The target is ferrous iron transport protein A from Clostridiaceae.

Target sequence: MMPLSFVNSGEVVEIIKIVGNENFVKRLMEMGFNTGSQVKMVKNSDGNLIVGLGEGRIVLGRAMAGKVMVSN

Starting minibinder: MSEAARKWLLSVAKLLAEETGAKAFPVLLNVIKYTPKSGKEPAELFIATFNVGGGEIFTMNDDGSDYDDEEEDEEEEAYQENVTGLLNQ

Predicted complex (target, then binder):
Amino acid sequence: MMPLSFVNSGEVVEIIKIVGNENFVKRLMEMGFNTGSQVKMVKNSDGNLIVGLGEGRIVLGRAMAGKVMVSN
Amino acid sequence: MSEAARKWLLSVAKLLAEETGAKAFPVLLNVIKYTPKSGKEPAELFIATFNVGGGEIFTMNDDGSDYDDEEEDEEEEAYQENVTGLLNQ
Repeated sequence: MMPLSFVNSGEVVEIIKIVGNENFVKRLMEMGFNTGSQVKMVKNSDGNLIVGLGEGRIVLGRAMAGKVMVSN
Repeated sequence: MSEAARKWLLSVAKLLAEETGAKAFPVLLNVIKYTPKSGKEPAELFIATFNVGGGEIFTMNDDGSDYDDEEEDEEEEAYQENVTGLLNQ
């Protein structure tokens, strides 16, 4: 289990859980960050990350991505 | 819109311009503030929708605050702004 912010570009991982405030977790889950969902790291840059989730793309701040826990 | 939100939107616009080649993005910004019942400082959650190449990209970030997840929150203020034009110029 590791933070999403550590995932290398091109890798696909599965979401395990989101840590943090319940309201923030709820908002992330509404965007599709649910346990068992597969996420592709599209670009892991120094301030923001682009991830693929379903058919869409989502940009997360690095701090926020560090709260999303994934499996390899 | 707050300075933190503006700086973040510009950083995202720059990243998306690099990835897509687009120079301008229509952006719908939502700011949601959560105030803990303890009376600690509110946290802000930034949610923005960028229209890029005929699709929508959802973005999310916080204001960098250390938010205590053991605290119950009061109901929060939310507001919405349209930010259009060339954010990365």

All structures and binding outcomes described here come from computational prediction, and none has been measured.

What happens if the starting binder, the first parent, receives the replacement E18D? The change is predicted to be harmful, and the parent stays. Glu18, in the binder's first helix, forms a salt bridge with target Lys43. Aspartate keeps the charge but is shorter, so it may fail to reach, although the candidate has no reliable pose to confirm this.

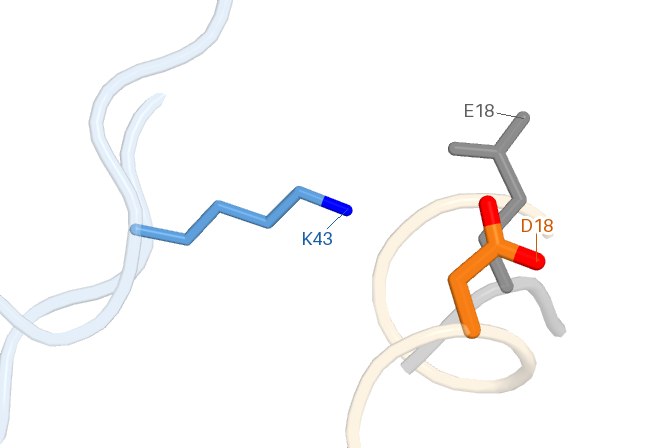
E18D is shown beside target Lys43, with the old side chain in gray, the new one in orange and the target in blue. In every panel, a dashed line is a polar contact in that particular model; the description keeps to bonds found in a majority of the models.

How does L15D+F58R+D73Y fare? It is predicted to be very helpful and becomes the parent. Helix residue Leu15 lies against target Lys43, Asn48 and Ile50, whereas aspartate forms a salt bridge to Lys43 and a hydrogen bond to Asn48, plausibly suiting this polar patch better. In the third strand, Arg58 keeps the backbone pairing with target Val59, while also touching target Met31 and bonding to its backbone. In the fourth strand, Tyr73 trades a hydrogen bond to target Asn23 for packing against target Asn21. Binder Glu19 loses its bridge to Lys43. No single replacement can take the credit.

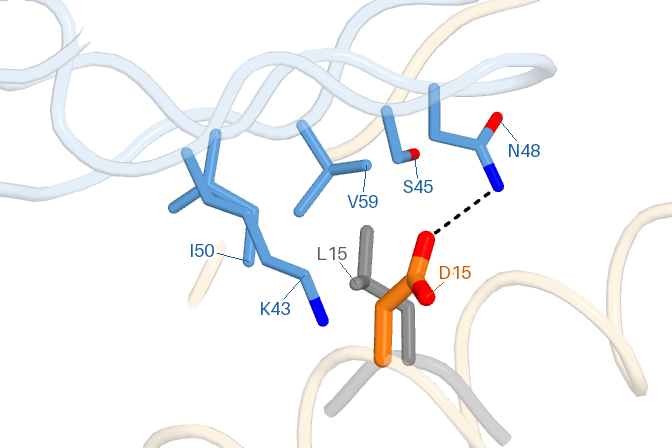
L15D is shown with target Lys43, Ser45, Asn48, Ile50 and Val59.

What about M60W+N61V+E70H? This combination is predicted to be very harmful. Binder Met60, in the third strand, nestles among target Arg27, Leu28, Met31, Leu60 and Met64. Its neighbor Asn61 rests on target Gly61, and loop residue Glu70 only grazes target Asn21. Tryptophan may be too bulky for the methionine's site, but the candidate cannot be placed reliably and the replacements cannot be judged separately.

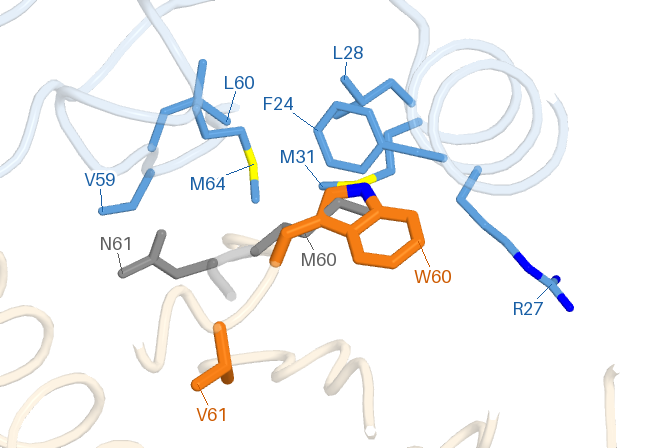
M60W and N61V appear with target residues including Arg27, Leu28, Met31 and Met64.

And M60F on its own? It too is predicted to be very harmful. Phenylalanine still meets target Leu28, Met31, Leu60 and Met64, but loses Arg27 and the backbone hydrogen bonds to Val59 and Gly61. The binder shifts, and its Asp15 and Glu18 give up their salt bridges to target Lys43. A rigid ring probably cannot fit where flexible methionine does while keeping the strands paired.

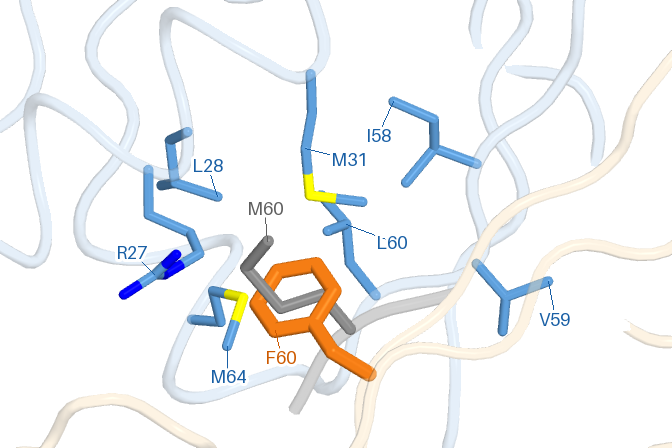
M60F is drawn among target residues including Leu28, Met31, Val59 and Met64.

What does T59A do? The replacement is predicted to be helpful and is carried forward. Threonine and alanine both touch target Val59 from the binder's third strand, and binder Glu19 gains contact with target Val42. The smaller side chain may let the surfaces settle together more easily, though the local contacts show no clear cause.

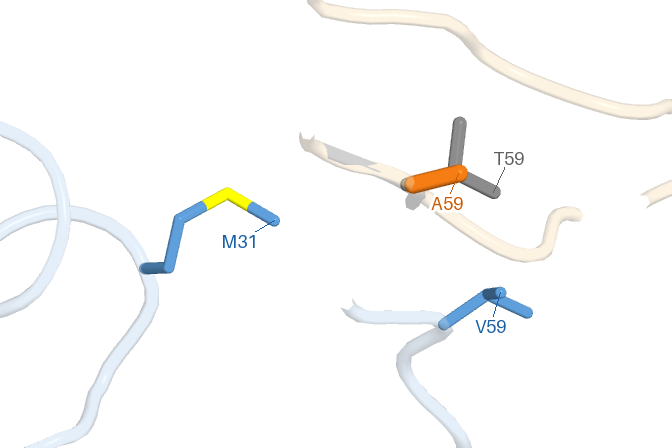
T59A is shown with target Met31 and Val59.

How does D15Y+Y34Q+M60L compare with this parent? It is predicted to be very harmful, with no dependable bound arrangement. In the parent, Asp15 engages target Lys43, Ser45 and Asn48, while first-strand Tyr34 lies against target Asn23 and Phe24 and hydrogen-bonds to Arg27. The candidate removes that charge and that ring, and puts a branched leucine where Met60 fits between the target's helices. Any of these could be responsible.

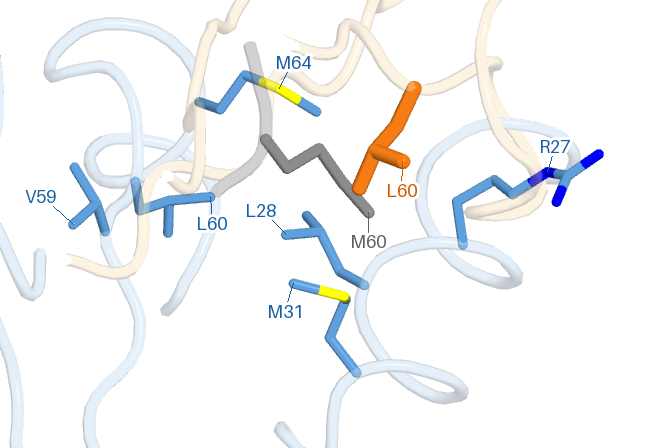
M60L, laid onto the parent's pose, appears with target residues including Leu28, Met31 and Met64.

What should we expect from I47K+I57Q+N61L? The set is predicted to be very harmful. Ile47, in the binder's second strand, only brushes target Arg27, while third-strand Ile57 and Asn61 contact target Arg57 and Gly61, respectively. Lysine might be repelled by Arg27, and glutamine might pack less well than isoleucine, but without a trustworthy pose these remain guesses.

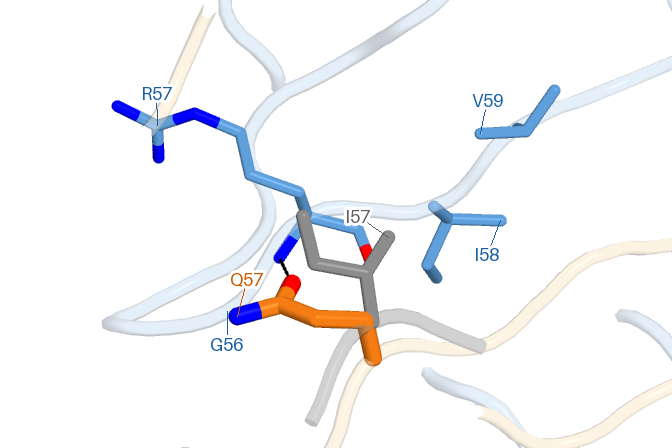
I57Q is shown with target Gly56, Arg57, Ile58 and Val59.

Where does E77L leave the design? This replacement is predicted to be very harmful. Glu77, in the binder's fourth strand, hardly reaches target Arg27, and leucine makes no lasting contact. Elsewhere, binder Ile47 takes over from Ile32 against Arg27, Asp15 loses target Ser45, and Tyr34 loses target Asn23. Removing a negative charge near arginine may matter, but so faint a contact does not explain the size of the effect.

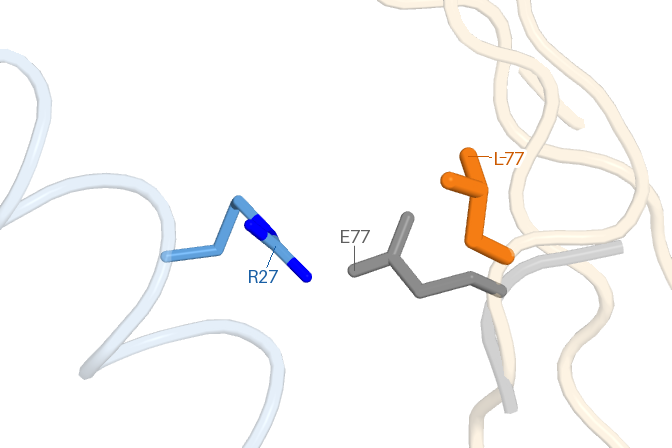
E77L is drawn beside target Arg27.

What follows from D62L? It is predicted to be helpful, and the candidate becomes the parent. Asp62, in the binder's third strand, bridges to target Lys67 in the starting design but by this stage merely skims target Met64. Leucine packs against both Phe24 and Met64 of the target, a nonpolar surface that probably prefers it to a carboxylate. Binder Asp66 now meets Phe24 and pairs with Lys67, while binder Tyr67 leaves Phe24.

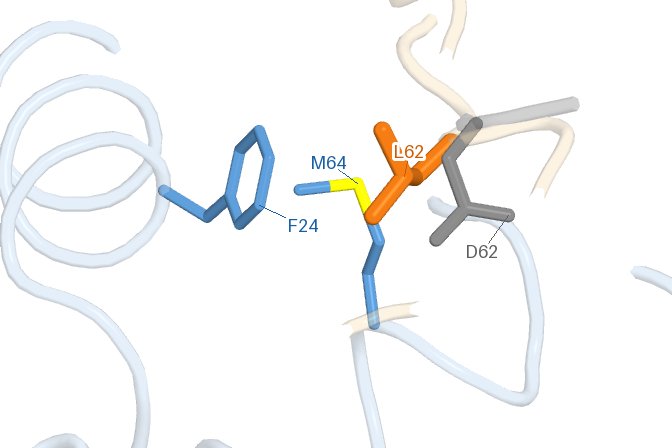
D62L is shown with target Phe24 and Met64.

What if that position changes again, with L62F? Phenylalanine is predicted to be very harmful, so leucine stays. The ring keeps contact with target Phe24 but meets target Lys67 in place of Met64. Binder Asp15, Glu19 and Tyr34 also shed contacts. The site seems to select for size and shape as well as nonpolar character.

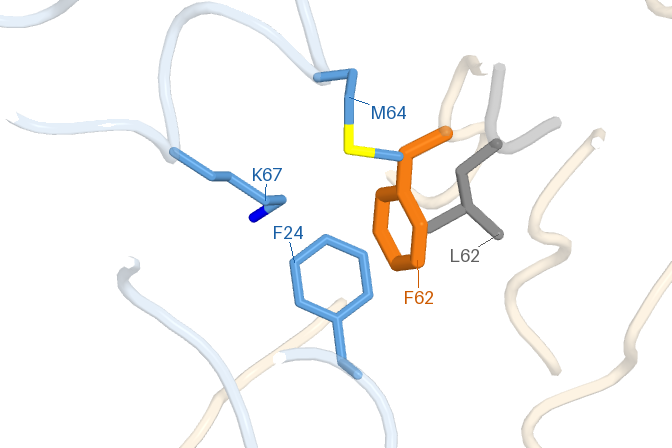
L62F appears with target Phe24, Met64 and Lys67.

How does the parent respond to S11Q+E18Y+A59L? Together they are predicted to be very harmful, and no convincing complex emerges. The helix replacements remove the serine that hydrogen-bonds to target Asn48 and the glutamate that pairs with target Lys43. Leucine adds bulk where binder Ala59 meets target Val59. Lost charge and crowding are both plausible causes, and this candidate cannot distinguish them.

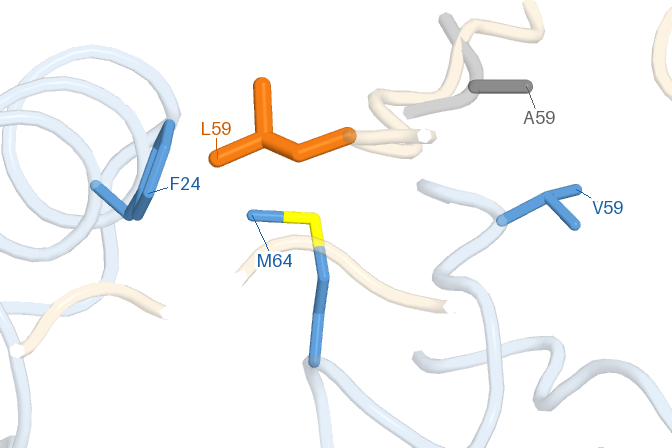
A59L, laid onto the parent's pose, is shown with target Phe24, Val59 and Met64.

What is the effect of L16T? It is predicted to be very harmful. Leu16 reaches from the binder's helix to target Val59, the same residue that the third strand pairs with. Shorter, more polar threonine may leave that valine poorly covered or loosen the helix against the binder's own core, but the candidate's placement is too uncertain to tell.

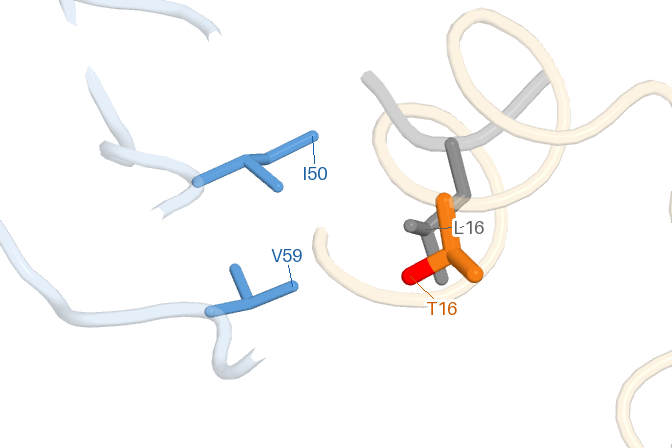
L16T is drawn with target Ile50 and Val59.

And E71S, in the binder's loop? Serine here is predicted to be very harmful. Glu71 makes a backbone hydrogen bond to target Asn21, whereas serine holds no stable contact. Binder Tyr34 loses target Asn23 and Arg27, and binder Leu45 and Tyr67 move onto target Phe24 as Asp66 leaves it. Since serine has the same backbone groups, the cause is probably indirect, perhaps a change in the loop's shape.

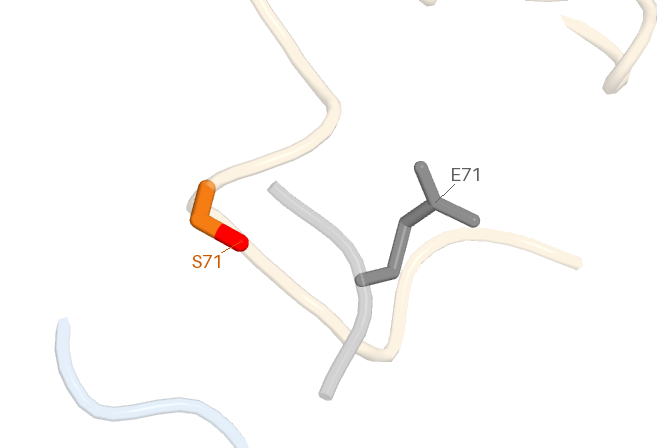
E71S is shown with the parent laid onto the new pose and no target residue near enough to draw.

What comes of S11A? The replacement is predicted to be harmless, with no clear gain either, so the parent keeps serine. Helix residue Ser11 hydrogen-bonds to target Asn48, which alanine scarcely touches, and binder Asp15 loses its bond to Asn48 as well. These bonds appear dispensable, perhaps because water can satisfy the same groups.

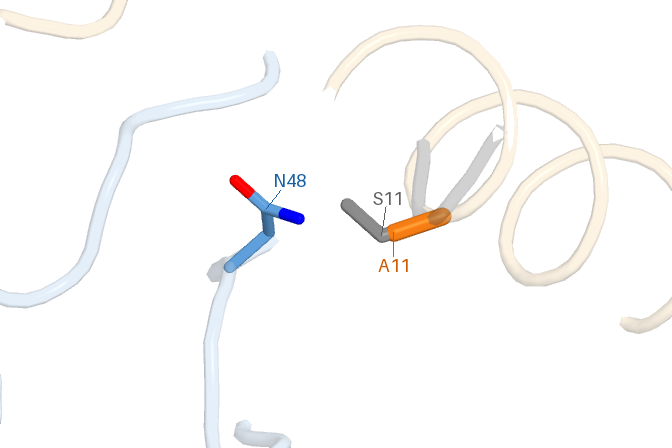
S11A appears beside target Asn48.

How does Y34I turn out? It is predicted to be very harmful. Binder Tyr34 lies against target Asn23 and Phe24 and hydrogen-bonds to Arg27, and isoleucine maintains none of this. The binder moves, its Gly55 pairing with the backbone of target Arg57 and Val59 while its Trp8 lets go of target Asn48. Tyrosine's reach, flat ring and hydroxyl likely help position the binder against this target helix.

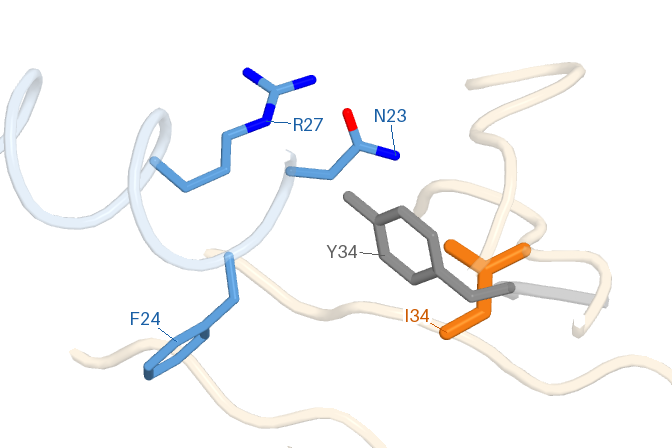
Y34I is shown with target Asn23, Phe24 and Arg27.

What about L45Y, in the binder's second strand? The change is predicted to be very harmful. Leucine contacts target Arg27 and Met64, whereas tyrosine lies against target Phe24. Binder Tyr34 then loses both Phe24 and its hydrogen bond to Arg27, suggesting that the new ring displaces a useful neighbor.

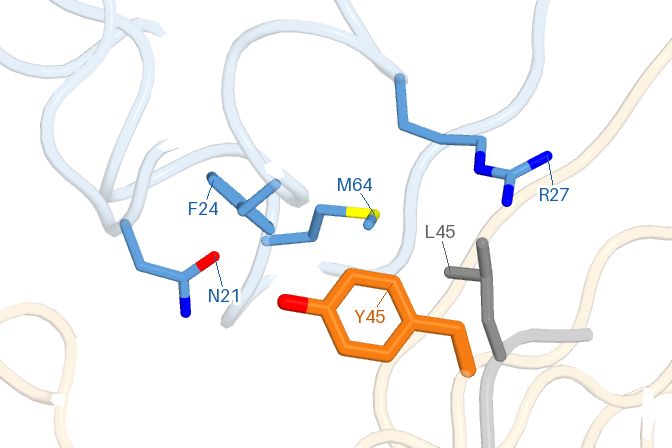
L45Y is drawn with target Asn21, Phe24, Arg27 and Met64.

What does M60E bring? Glutamate is predicted to be very harmful. It preserves the backbone bonds to target Val59 and Gly61 and still touches Arg27, Met31 and Met64, but loses target Leu28 and Leu60. Binder Arg58 also ends up near the like charge of target Arg27, and binder Tyr34 loses its packing. Placing a carboxylate in a largely nonpolar pocket is probably costly even when the strands stay paired.

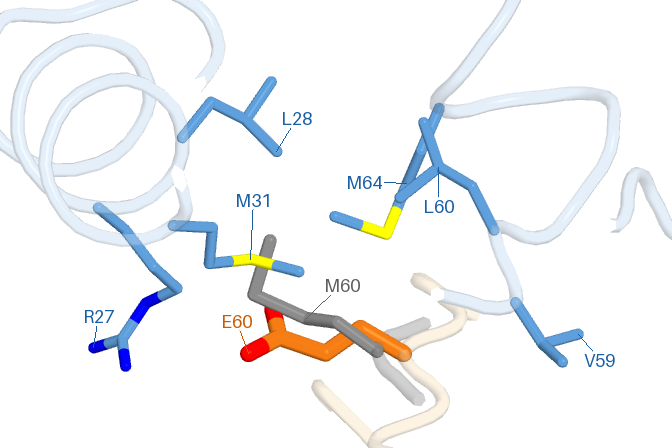
M60E appears among target Arg27, Leu28, Met31, Val59, Leu60 and Met64.

How does A59F fare? It is predicted to be very harmful and yields no credible pose. Binder Ala59 sits against target Val59 within the paired stretch of strand, where a ring may simply lack room. That reading agrees with alanine's predicted advantage over threonine and with the poor showing of the candidate carrying leucine here.

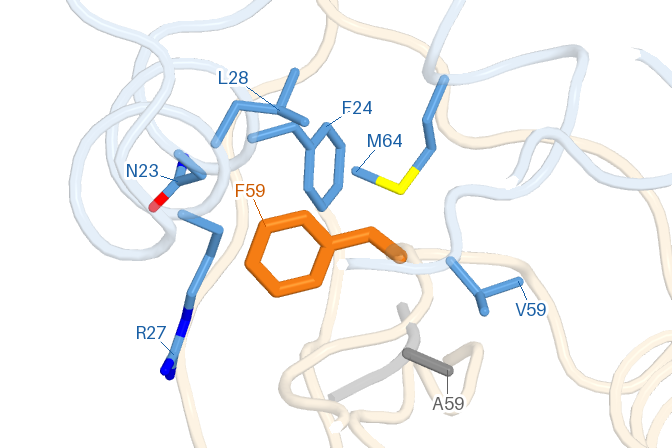
A59F, laid onto the parent's pose, is shown with target residues including Phe24, Val59 and Met64.

What happens with E70V? This replacement is predicted to be very harmful, and the parent stays. Glu70, in the binder's loop, has only a glancing contact with target Asn21, and valine has no persistent partner. Binder Ile32 gains target Arg27, but binder Asp15, Met60 and Asp66 lose interactions with target Lys43, Leu60 and Phe24, respectively. Altered loop shape or charge could be involved, though the local contacts do not explain the result.

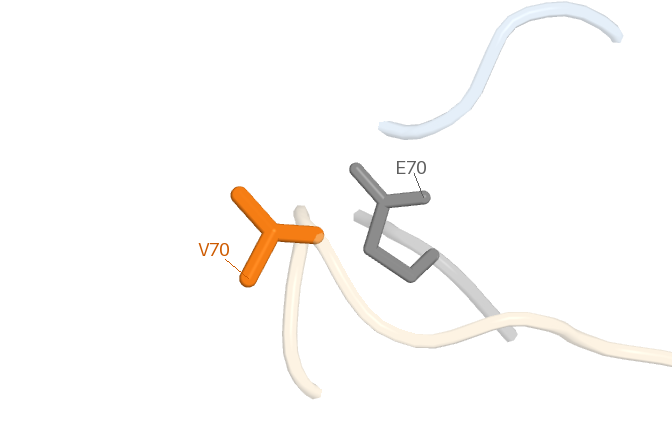
E70V is shown with no target residue close enough to draw.

The best design in the series carries L15D+F58R+T59A+D62L+D73Y, and it is predicted to be far better than the start, with a confidently modelled interface.

Its sequence is: MSEAARKWLLSVAKDLAEETGAKAFPVLLNVIKYTPKSGKEPAELFIATFNVGGGEIRAMNLDGSDYDDEEEYEEEEAYQENVTGLLNQ

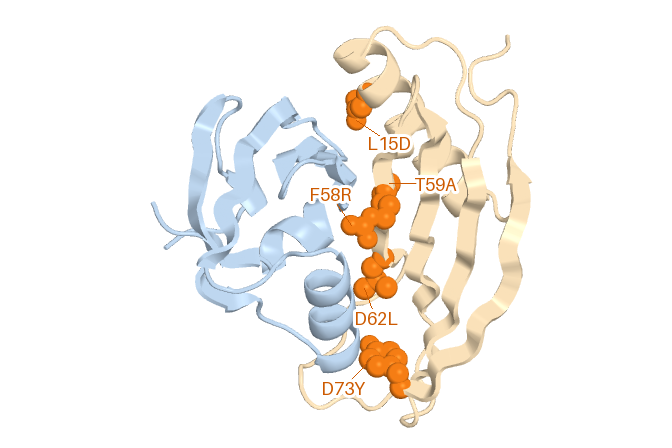
The whole final complex shows the target in pale blue and the binder in pale orange, with side chains that differ from the start as orange spheres.

What, then, does this target want from a binder? The predictions favor a strand that pairs with the backbone of target Val59 and Gly61 through binder positions 58 and 60. Along it they prefer small alanine at 59, flexible methionine at 60 for the pocket around target Leu28, Met31 and Met64, and leucine at 62 against target Phe24 and Met64. Around that strand they favor binder Leu16 on target Val59, and binder Tyr34 and Leu45 against the helix bearing target Arg27.

At the edges, the favored design offers Asp15 and Glu18 to target Lys43 and retains Glu70, Glu71 and Glu77, whose apparent importance exceeds their visible contacts. Binder Asp15, Arg58 and Tyr73 are supported only as a group, and position 11 accepts serine or alanine. The predictions argue against aromatic rings at binder positions 45, 59, 60 and 62, a negative charge at 60, and shorter side chains at 16, 18 and 34.